# Recognizing an arginine-lined helix on a winged helix DNA-binding protein

An arginine stood out from one helix of the target, a winged helix DNA-binding protein. It offered a partner a charged tip, a long aliphatic stem and an accessible backbone, and it was flanked by other arginines and a strip of hydrophobic side chains.

Target sequence: MATDTSDAVDNLEKELVTLARRLRGLQRTLSDEAHPDLEPAQYALLNHVEELAPVRMADLVAALEVDKGPVSRACARLEEEGLLKRAADKSDARATLLTLTAAGKRKLTAARKKRHKVIEDLLKDWSPAQVKTFATQVSKFNKLAD

Starting design, a 63-residue minibinder: MSFRLNKKIVKIILEIIERAMEKGDPSIDGFTPEDKKEFKKLIEAYKNGNSFYAASYFYYFFN

Modelled complex:
């Protein structure tokens, strides 16, 4: 590259703004379907609960590295909607364990398939090697400030 | 999960967008008024301690 690091960072910043715009457009496409997708917060919670279940609220919050209040409210909403359930923790009567209901698993599975298909269509002309390289760079970027 | 919620990365991205919108940078020319409104909501949520909401937006597209 003929440009210095400062020029490369400036270009990256412009590309990140463009990416954010493109993600907005993709979200609108997903929201216009006859079968509305999960909201971003719901999707994130169901994925993390599925991975960690059975999981205590405190451990879920710690794994997410975010504020407890918003997570607790979103979990309560998912429970009200029948997608998430709680049970007493046998090892600690004061704690409850979160798991997905059958309906929650089905909704999450459907949402994953829908987004996977959209991403596949976007990348249809990319070689497997190009996709792998992109995923590697995104992973490196995502780990910054860990 | 291949991607974690990473609030420092989300913060960096939102600050870049905020500066671009404040300056009228050409990089935001493709944003609809609705897009700008939604990103202002994400920025406000982040600044008010609701990093979960902001991070979930980006998590949604990569997981």
């Amino acid at each position: 590259m003929a440009t210095d690091t400062s020029d490369a960072v400036d270009n990256l910043e412009k590309e990140l703004v463009t990416l954010a715009r493109r993600l907005r457009g993709l979200q609108r496409t997903l929201s216009d379907e006859a079968h509305p997708d999960l909201e971003p917060a719901q999707y994130a919670l169901l994925n993390h609960v599925e991975e960690l279940a059975p999981v205590r609220m405190a451990d879920l919050v710690a794994a997410l590295e975010v504020d407890k209040g918003p997570v607790s409210r979103a979990c309560a909403r998912l429970e009200e909607e029948g997608l998430l359930k709680r049970a007493a923790d046998k090892s600690d009567a004061r704690a409850t364990l979160l798991t997905l209901t059958a309906a929650g698993k089905r909704k999450l599975t459907a949402a994953r398939k829908k987004r996977h298909k959209v991403i596949e269509d976007l990348l249809k002309d990319w070689s497997p090697a190009q996709v792998k390289t992109f995923a590697t760079q995104v992973s490196k970027f995502n780990k910054l400030a860990d | 999960m291949s991607f974690r919620l990473n609030k420092k990365i989300v913060k960096i991205i939102l600050e870049i967008i905020e500066r671009a919108m404040e300056k009228g940078d050409p990089s935001i020319d493709g944003f609809t008024p609705e897009d700008k409104k939604e990103f202002k909501k994400l920025i406000e949520a982040y600044k008010n301690g609701n990093s979960f909401y902001a991070a979930s937006y980006f998590y949604y597209f990569f997981n």

That residue was target Arg24. In the starting complex it formed a salt bridge with binder Asp35 and lay against binder Phe39 and Tyr57. The binder's aromatic third helix and tail spread over the neighbouring surface, while its N-terminal loop and first helix reached the target's C-terminal end.

All structures and binding effects described here were computed, not measured in a laboratory. Each variant was made from, and compared with, the best design up to that point, called the parent. Mutations always refer to the binder.

## 1. p.Asn6Val/p.Phe52Leu/p.Tyr60Leu

Computationally, the binder carrying p.Asn6Val/p.Phe52Leu/p.Tyr60Leu bound comparably to the parent, which was retained. In the N-terminal loop, valine gave up the hydrogen bonds from Asn6 to target Asp146 and the Asn142 backbone. Leu52, in the third helix, kept most of the phenylalanine's hydrophobic partners but missed target Leu45. In the tail, Leu60 left target Leu30 and Pro40, stayed against Tyr43 and Arg115, and added a backbone hydrogen bond to the latter. The lost contacts were apparently dispensable or compensated.

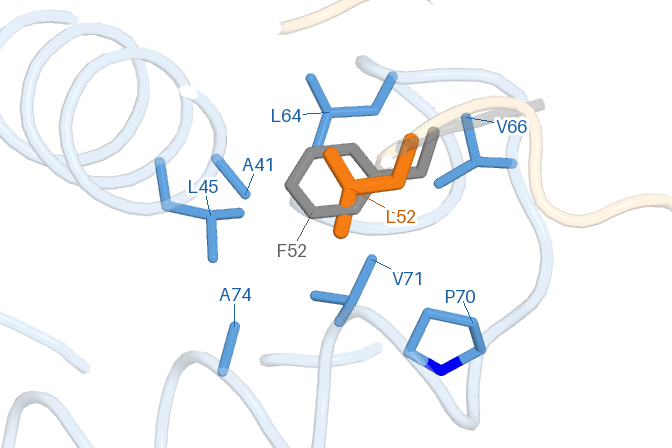
The p.Phe52Leu site beside target Ala41, Leu45, Val66, Pro70 and Val71, with the old side chain gray, the new one orange and target residues blue. Each close-up shows one of several predicted models, with close polar atoms joined by dashes; the text counts only contacts that most of the models share.

## 2. p.Phe31Trp/p.Asp35Glu

Predicted binding after p.Phe31Trp/p.Asp35Glu was about the same, and the parent stood. In the loop before the second helix, tryptophan covered target Val17 and Arg21, as phenylalanine had. Within that helix, the longer Glu35 paired with target Arg21, whereas Asp35 had paired with Arg24 and Arg28. Binder Glu38 picked up target Arg28, so the charge pairing appeared to have been redistributed with little net effect.

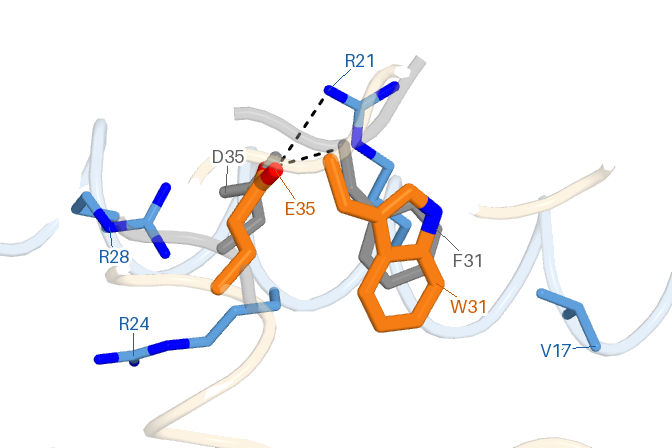
The p.Phe31Trp/p.Asp35Glu sites with target Val17, Arg21, Arg24 and Arg28.

## 3. p.Gly30Asp/p.Asp35Glu

When p.Gly30Asp/p.Asp35Glu was modelled, the stability of the complex was essentially unaffected, and the pair was set aside. Loop residue Gly30 had only grazed target Arg21. Asp30 hydrogen-bonded to it, but through the binder's backbone, with no salt bridge from the new carboxylate. Glu35 again exchanged target Arg24 and Arg28 for Arg21.

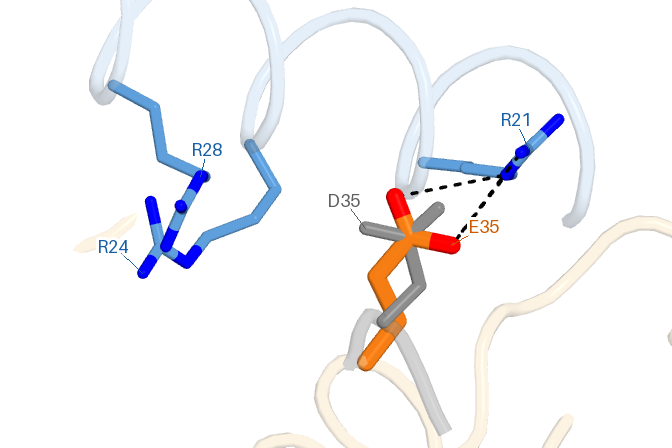
The p.Asp35Glu site with target Arg21, Arg24 and Arg28.

## 4. p.Phe3Lys/p.Arg4Pro/p.Lys8Tyr

Under p.Phe3Lys/p.Arg4Pro/p.Lys8Tyr, interaction with the target was predicted to be little changed, so the parent remained. Lys3 found no lasting replacement for the contact between Phe3 and target Val138, and Pro4 could not reproduce the salt bridge from Arg4 to target Asp146. In the first helix, Tyr8 rested on target Ala145 as lysine had. Tolerance of such drastic mutations suggested that the N-terminal loop contributed little.

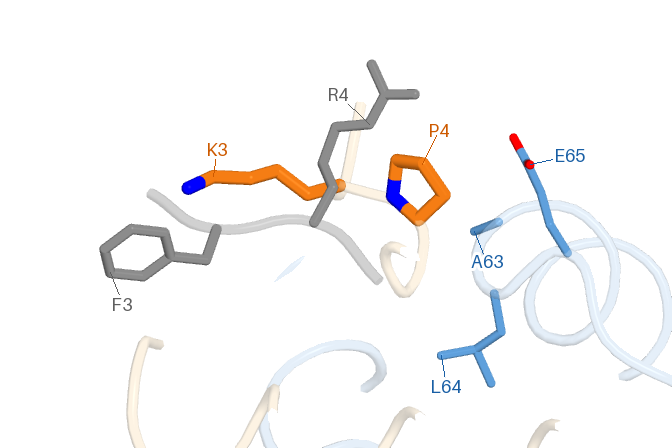
The p.Phe3Lys/p.Arg4Pro sites near target Ala63, Leu64 and Glu65, with the old binder laid onto the new pose.

## 5. p.Asp35Leu/p.Phe52His/p.Tyr57Glu

Predicted affinity for p.Asp35Leu/p.Phe52His/p.Tyr57Glu went down, and the variant was discarded. Leu35 lay against target Arg21 and Arg24 but had no charge with which to form salt bridges. The more polar His52 left the hydrophobic patch around target Leu45 and Val66 for Leu64 and Glu65. In the third helix, Glu57 scarcely reached target Arg24 and Gln27, on which tyrosine had rested. The binder also shifted its pose, and no single mutation could be blamed.

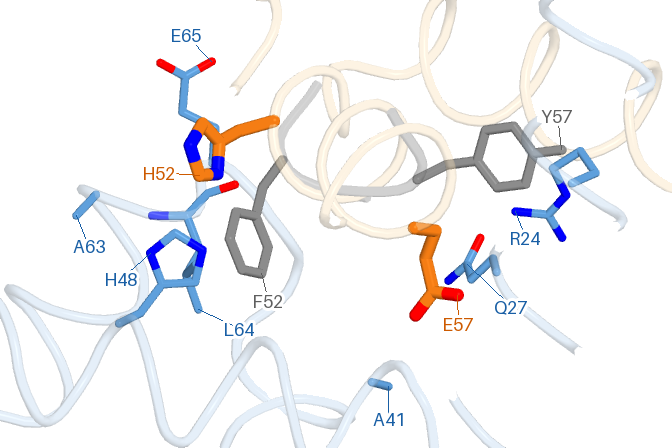
The p.Phe52His/p.Tyr57Glu sites with target Arg24, Gln27, Ala41, Leu64 and Glu65, the old binder superimposed on the new pose.

## 6. p.Phe52Leu

Computationally, the binder carrying p.Phe52Leu alone bound much like the parent, and the mutation was not adopted. Leucine preserved contact with target Ala41, Val66, Pro70 and Val71 while losing Leu45. This patch seemed to accept an aliphatic side chain about as readily as an aromatic ring.

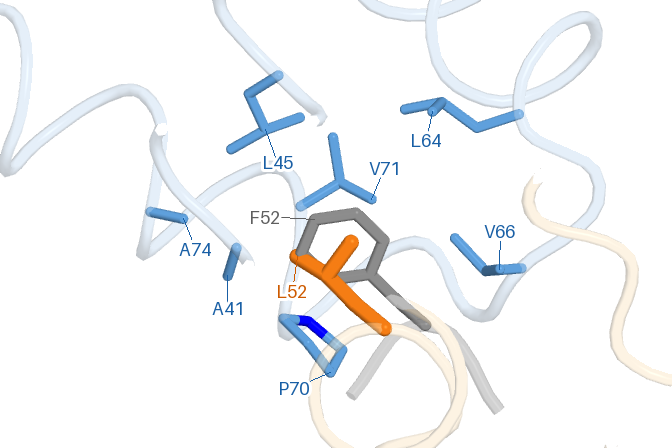
The p.Phe52Leu site among target Ala41, Leu45, Val66, Pro70 and Val71.

## 7. p.Ile16Met/p.Glu34Pro/p.Phe61Gly

Predicted binding after p.Ile16Met/p.Glu34Pro/p.Phe61Gly was weaker, and the parent was kept. In the parent, Ile16 of the first helix met target Glu13, Glu34 of the second brushed target Arg24, and Phe61 of the tail covered target Leu23, Leu26 and Gln27. The variant could not be placed reliably on the target, so its contacts were unknown. Proline may have disturbed the helix, and glycine removed a large hydrophobic side chain, but neither effect was isolated.

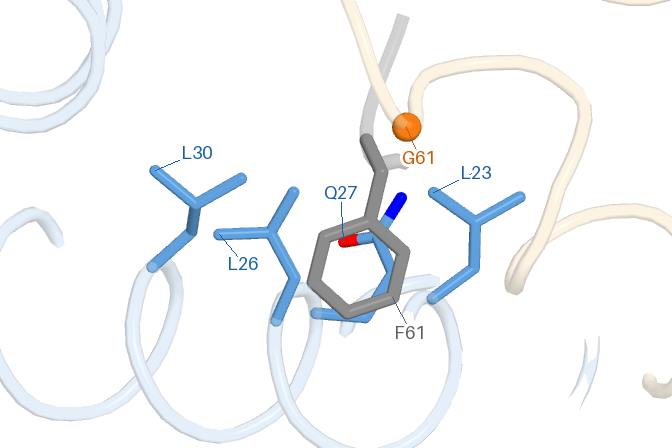
The p.Phe61Gly site with target Leu23, Leu26, Gln27 and Leu30.

## 8. p.Ile16Leu/p.Tyr57Gln/p.Phe61Val

When p.Ile16Leu/p.Tyr57Gln/p.Phe61Val was modelled, the complex was stabilized, and this variant became the parent. Leu16 stayed against target Glu13. Tyr57 had hydrogen-bonded to the backbone of target Arg24, whereas Gln57 bonded to its side chain and also reached target Pro40. Val61 kept the phenylalanine's partners, target Leu23, Leu26 and Gln27, and added a backbone hydrogen bond to target Arg115. Next to it, binder Phe62 gained target Ile119. Smaller side chains may have let this end of the binder settle more closely, although the credit belonged to the set as a whole.

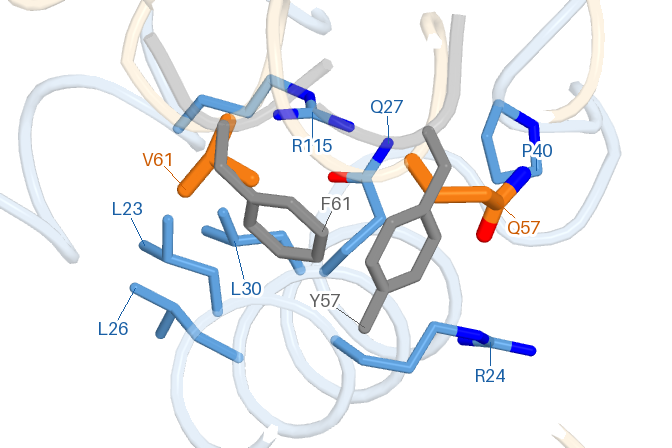
The p.Tyr57Gln/p.Phe61Val sites with target Leu23, Arg24, Leu26, Gln27, Pro40 and Arg115.

## 9. p.Ser27His

Under p.Ser27His, the computed interaction was neither favoured nor disfavoured, and serine stayed. From the loop after the first helix, Ser27 had only skimmed target Lys14 and Val17. The larger histidine leaned on target Lys14, but this added contact brought no evident benefit.

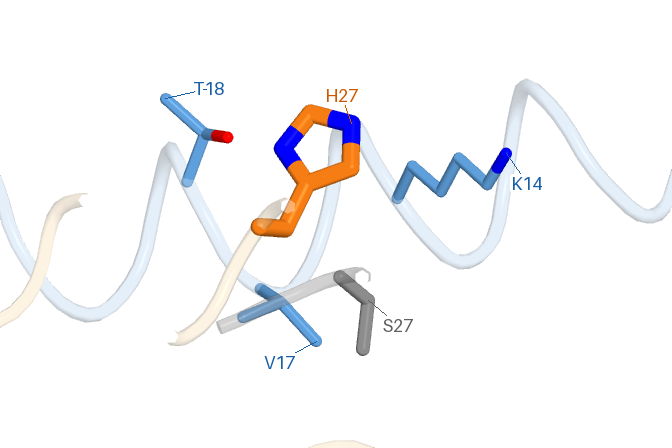
The p.Ser27His site with target Lys14, Val17 and Thr18.

## 10. p.Leu5Gln

Predicted affinity for p.Leu5Gln stayed about the same, leaving the parent in place. Leu5 had been in marginal contact with target Leu23, Val138 and Asn142, and glutamine was just as loosely associated with target Asn142, Ala145 and Asp146. Indifference to polarity fitted a loop position that was hardly engaged.

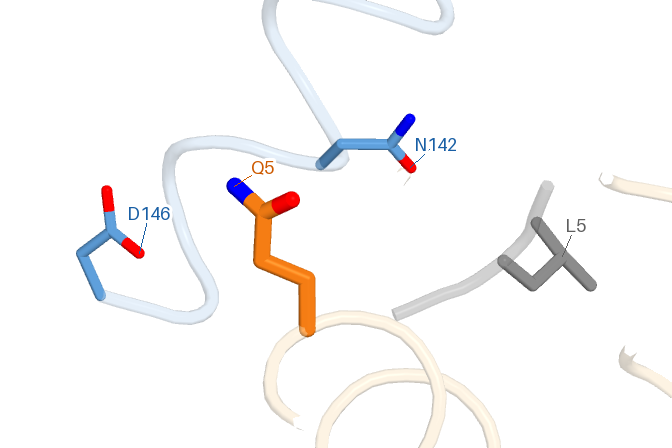
The p.Leu5Gln site near target Asn142 and Asp146, with the old binder overlaid on the new pose.

## 11. p.Phe31Trp/p.Asn63Ser

Computationally, the binder carrying p.Phe31Trp/p.Asn63Ser bound more favourably than the parent, and both mutations were carried forward. Trp31 presented a broader ring to the same target residues, Val17 and Arg21, and binder Asp35 gained a salt bridge to that arginine. At the C-terminus, Ser63 kept the backbone hydrogen bond to target Tyr43 but lost the asparagine's bond to target Asn47. An indole generally suits an arginine neighbour, yet Trp31 had brought no gain in variant 2, so the benefit may have depended on Ser63 or on the surrounding sequence.

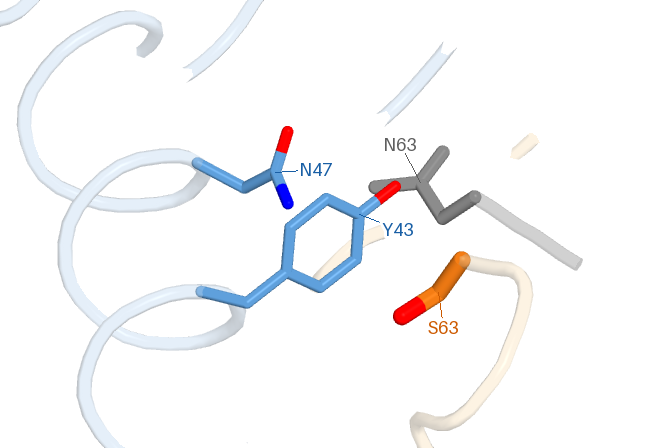
The p.Asn63Ser site with target Tyr43 and Asn47.

## 12. p.Asn6Lys/p.Lys7Gln/p.Ser51Val

Binding after p.Asn6Lys/p.Lys7Gln/p.Ser51Val was computed to be weaker, and the variant was dropped. Lys6 lost the asparagine's hydrogen bond to the backbone of target Asn142. In the first helix, Lys7 had lain along target Glu65 and bonded to its backbone, while Gln7 bonded to the backbone of target Leu64 instead. Position 51 remained at the fringe of target Val66. Because the Asn6 bond had been lost before without penalty, removing a positive charge beside target Glu65 was a plausible, though unproven, cause.

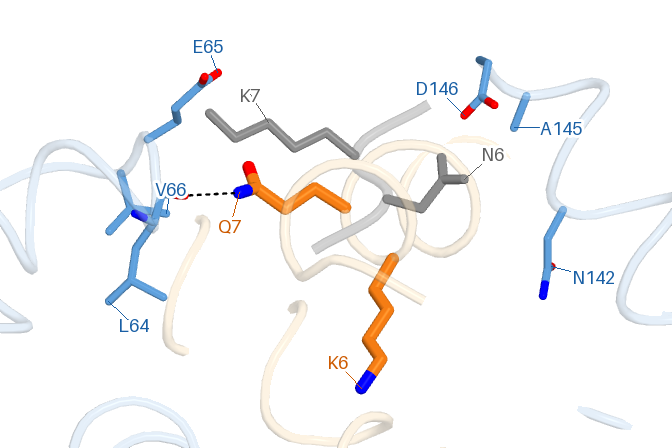
The p.Asn6Lys/p.Lys7Gln sites with target Leu64, Glu65, Asn142 and Asp146.

## 13. p.Gln57Leu

When p.Gln57Leu was modelled, the complex was destabilized, so glutamine was retained. Leucine fitted against target Arg24 and Pro40 but could not make the glutamine's hydrogen bond to the arginine, and binder Phe58 also lost touch with that residue. Since the two side chains are similar in size, this single mutation pointed to the polar amide as the useful feature.

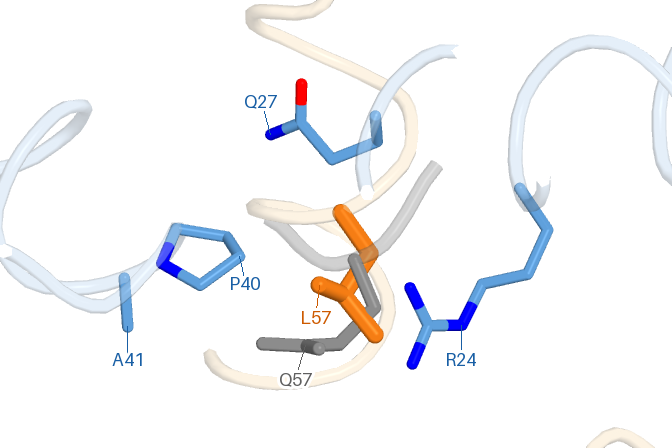
The p.Gln57Leu site with target Arg24, Gln27, Pro40 and Ala41.

## 14. p.Gln57Tyr/p.Ser63Asn

Under p.Gln57Tyr/p.Ser63Asn, which restored two starting residues, interaction with the target was predicted to be disfavoured, and neither reversion was kept. Tyr57 touched target Arg24 without hydrogen-bonding to it and lacked the contact with target Pro40. Asn63 made the same backbone bond to target Tyr43 as serine. The result agreed with a preference for glutamine at position 57, though a contribution from position 63 could not be excluded.

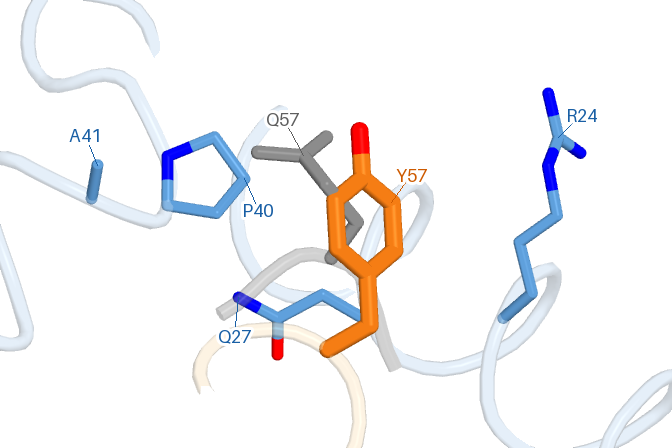
The p.Gln57Tyr site with target Arg24, Gln27, Pro40 and Ala41.

## 15. p.Phe39His

Predicted affinity for p.Phe39His fell sharply, and the parent stood. From the second helix, Phe39 had covered target Ala20, Arg21 and Arg24, where a small alanine leaves room for a ring between long side chains. Histidine kept only a glancing contact with target Arg24, and the salt bridge from binder Asp35 to target Arg21 disappeared too. The smaller, more polar ring presumably failed to fill this hollow, which marked Phe39 as a likely anchor.

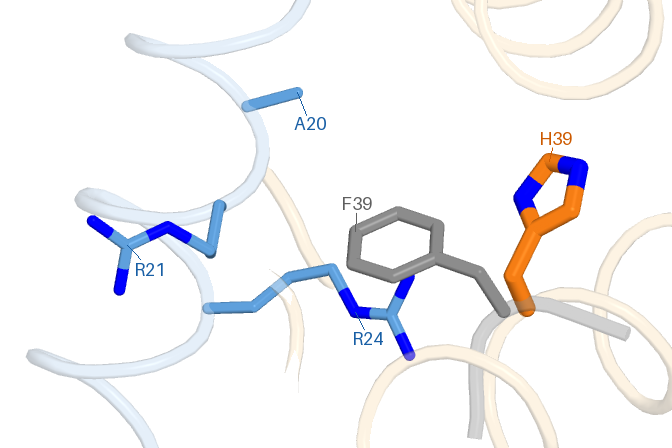
The p.Phe39His site with target Ala20, Arg21 and Arg24.

## 16. p.Asp35Glu

Computationally, the binder carrying p.Asp35Glu bound more favourably than the parent and replaced it. Asp35 had formed salt bridges with target Arg21 and Arg28. Glu35 paired with Arg21 alone, while binder Gln57 gained a backbone hydrogen bond to target Arg24. The extra methylene may have eased the local geometry in this parent. The same mutation had brought no gain in variants 2 and 3, so its value seemed to depend on the other residues present.

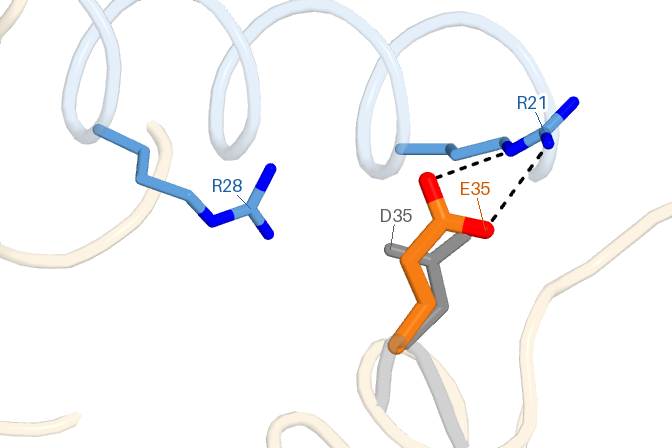
The p.Asp35Glu site with target Arg21 and Arg28.

## 17. p.Ile13Leu

Predicted binding after p.Ile13Leu was weaker, and isoleucine was kept. In the first helix, Ile13 had rested on target Leu16, and leucine reached both that residue and target Ala20. Farther away, binder Phe52 lost target Ala44 and His48, while binder Tyr59 gained target Tyr43, Ala44 and Asn47. The local contacts did not explain the decline.

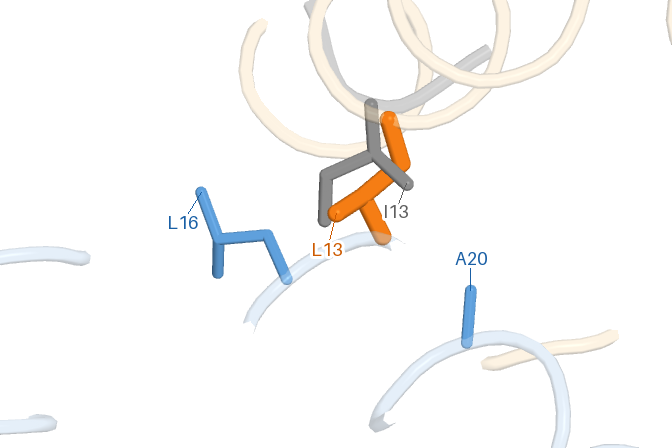
The p.Ile13Leu site with target Leu16 and Ala20.

## The resulting binder and the target's preferences

The best design was variant 16, which was predicted to bind far better than the starting design and had a confidently modelled interface. It carried p.Ile16Leu/p.Phe31Trp/p.Asp35Glu/p.Tyr57Gln/p.Phe61Val/p.Asn63Ser.

Final sequence: MSFRLNKKIVKIILELIERAMEKGDPSIDGWTPEEKKEFKKLIEAYKNGNSFYAASQFYYVFS

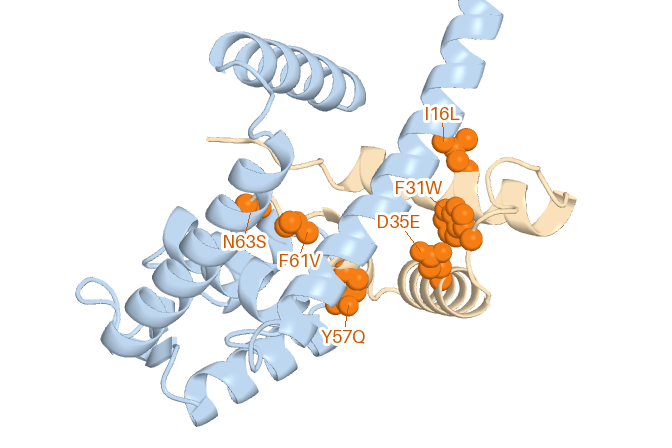
The whole final complex, with the target pale blue, the binder pale orange and the side chains that differ from the start shown as orange spheres.

The predictions favoured a binder that met the target's arginines with both nonpolar surface and polar partners. The clearest preferences were for phenylalanine at binder position 39, over target Ala20, Arg21 and Arg24, and for glutamine at 57, hydrogen-bonded to target Arg24. In the final setting, glutamate at 35 was preferred to aspartate as the partner of target Arg21, with the ring of binder Trp31 alongside.

Around this centre, the favoured design placed isoleucine at 13 against target Leu16 and lysine at 7 beside target Glu65. It had a hydrophobic residue at 52 near target Val66, where leucine had served as well as phenylalanine, and another at 61 over target Leu23, where valine sufficed. Binder loop positions 3 to 5 and 27 tolerated the changes tried.

The predictions argued most strongly against histidine at binder position 39, and also against leucine at 57 or 13. With less certainty, because the mutations came in groups, they discouraged removing the charge at 7 or 35, placing proline in the second helix, making 52 polar, putting glutamate or tyrosine at 57, and reducing 61 to glycine.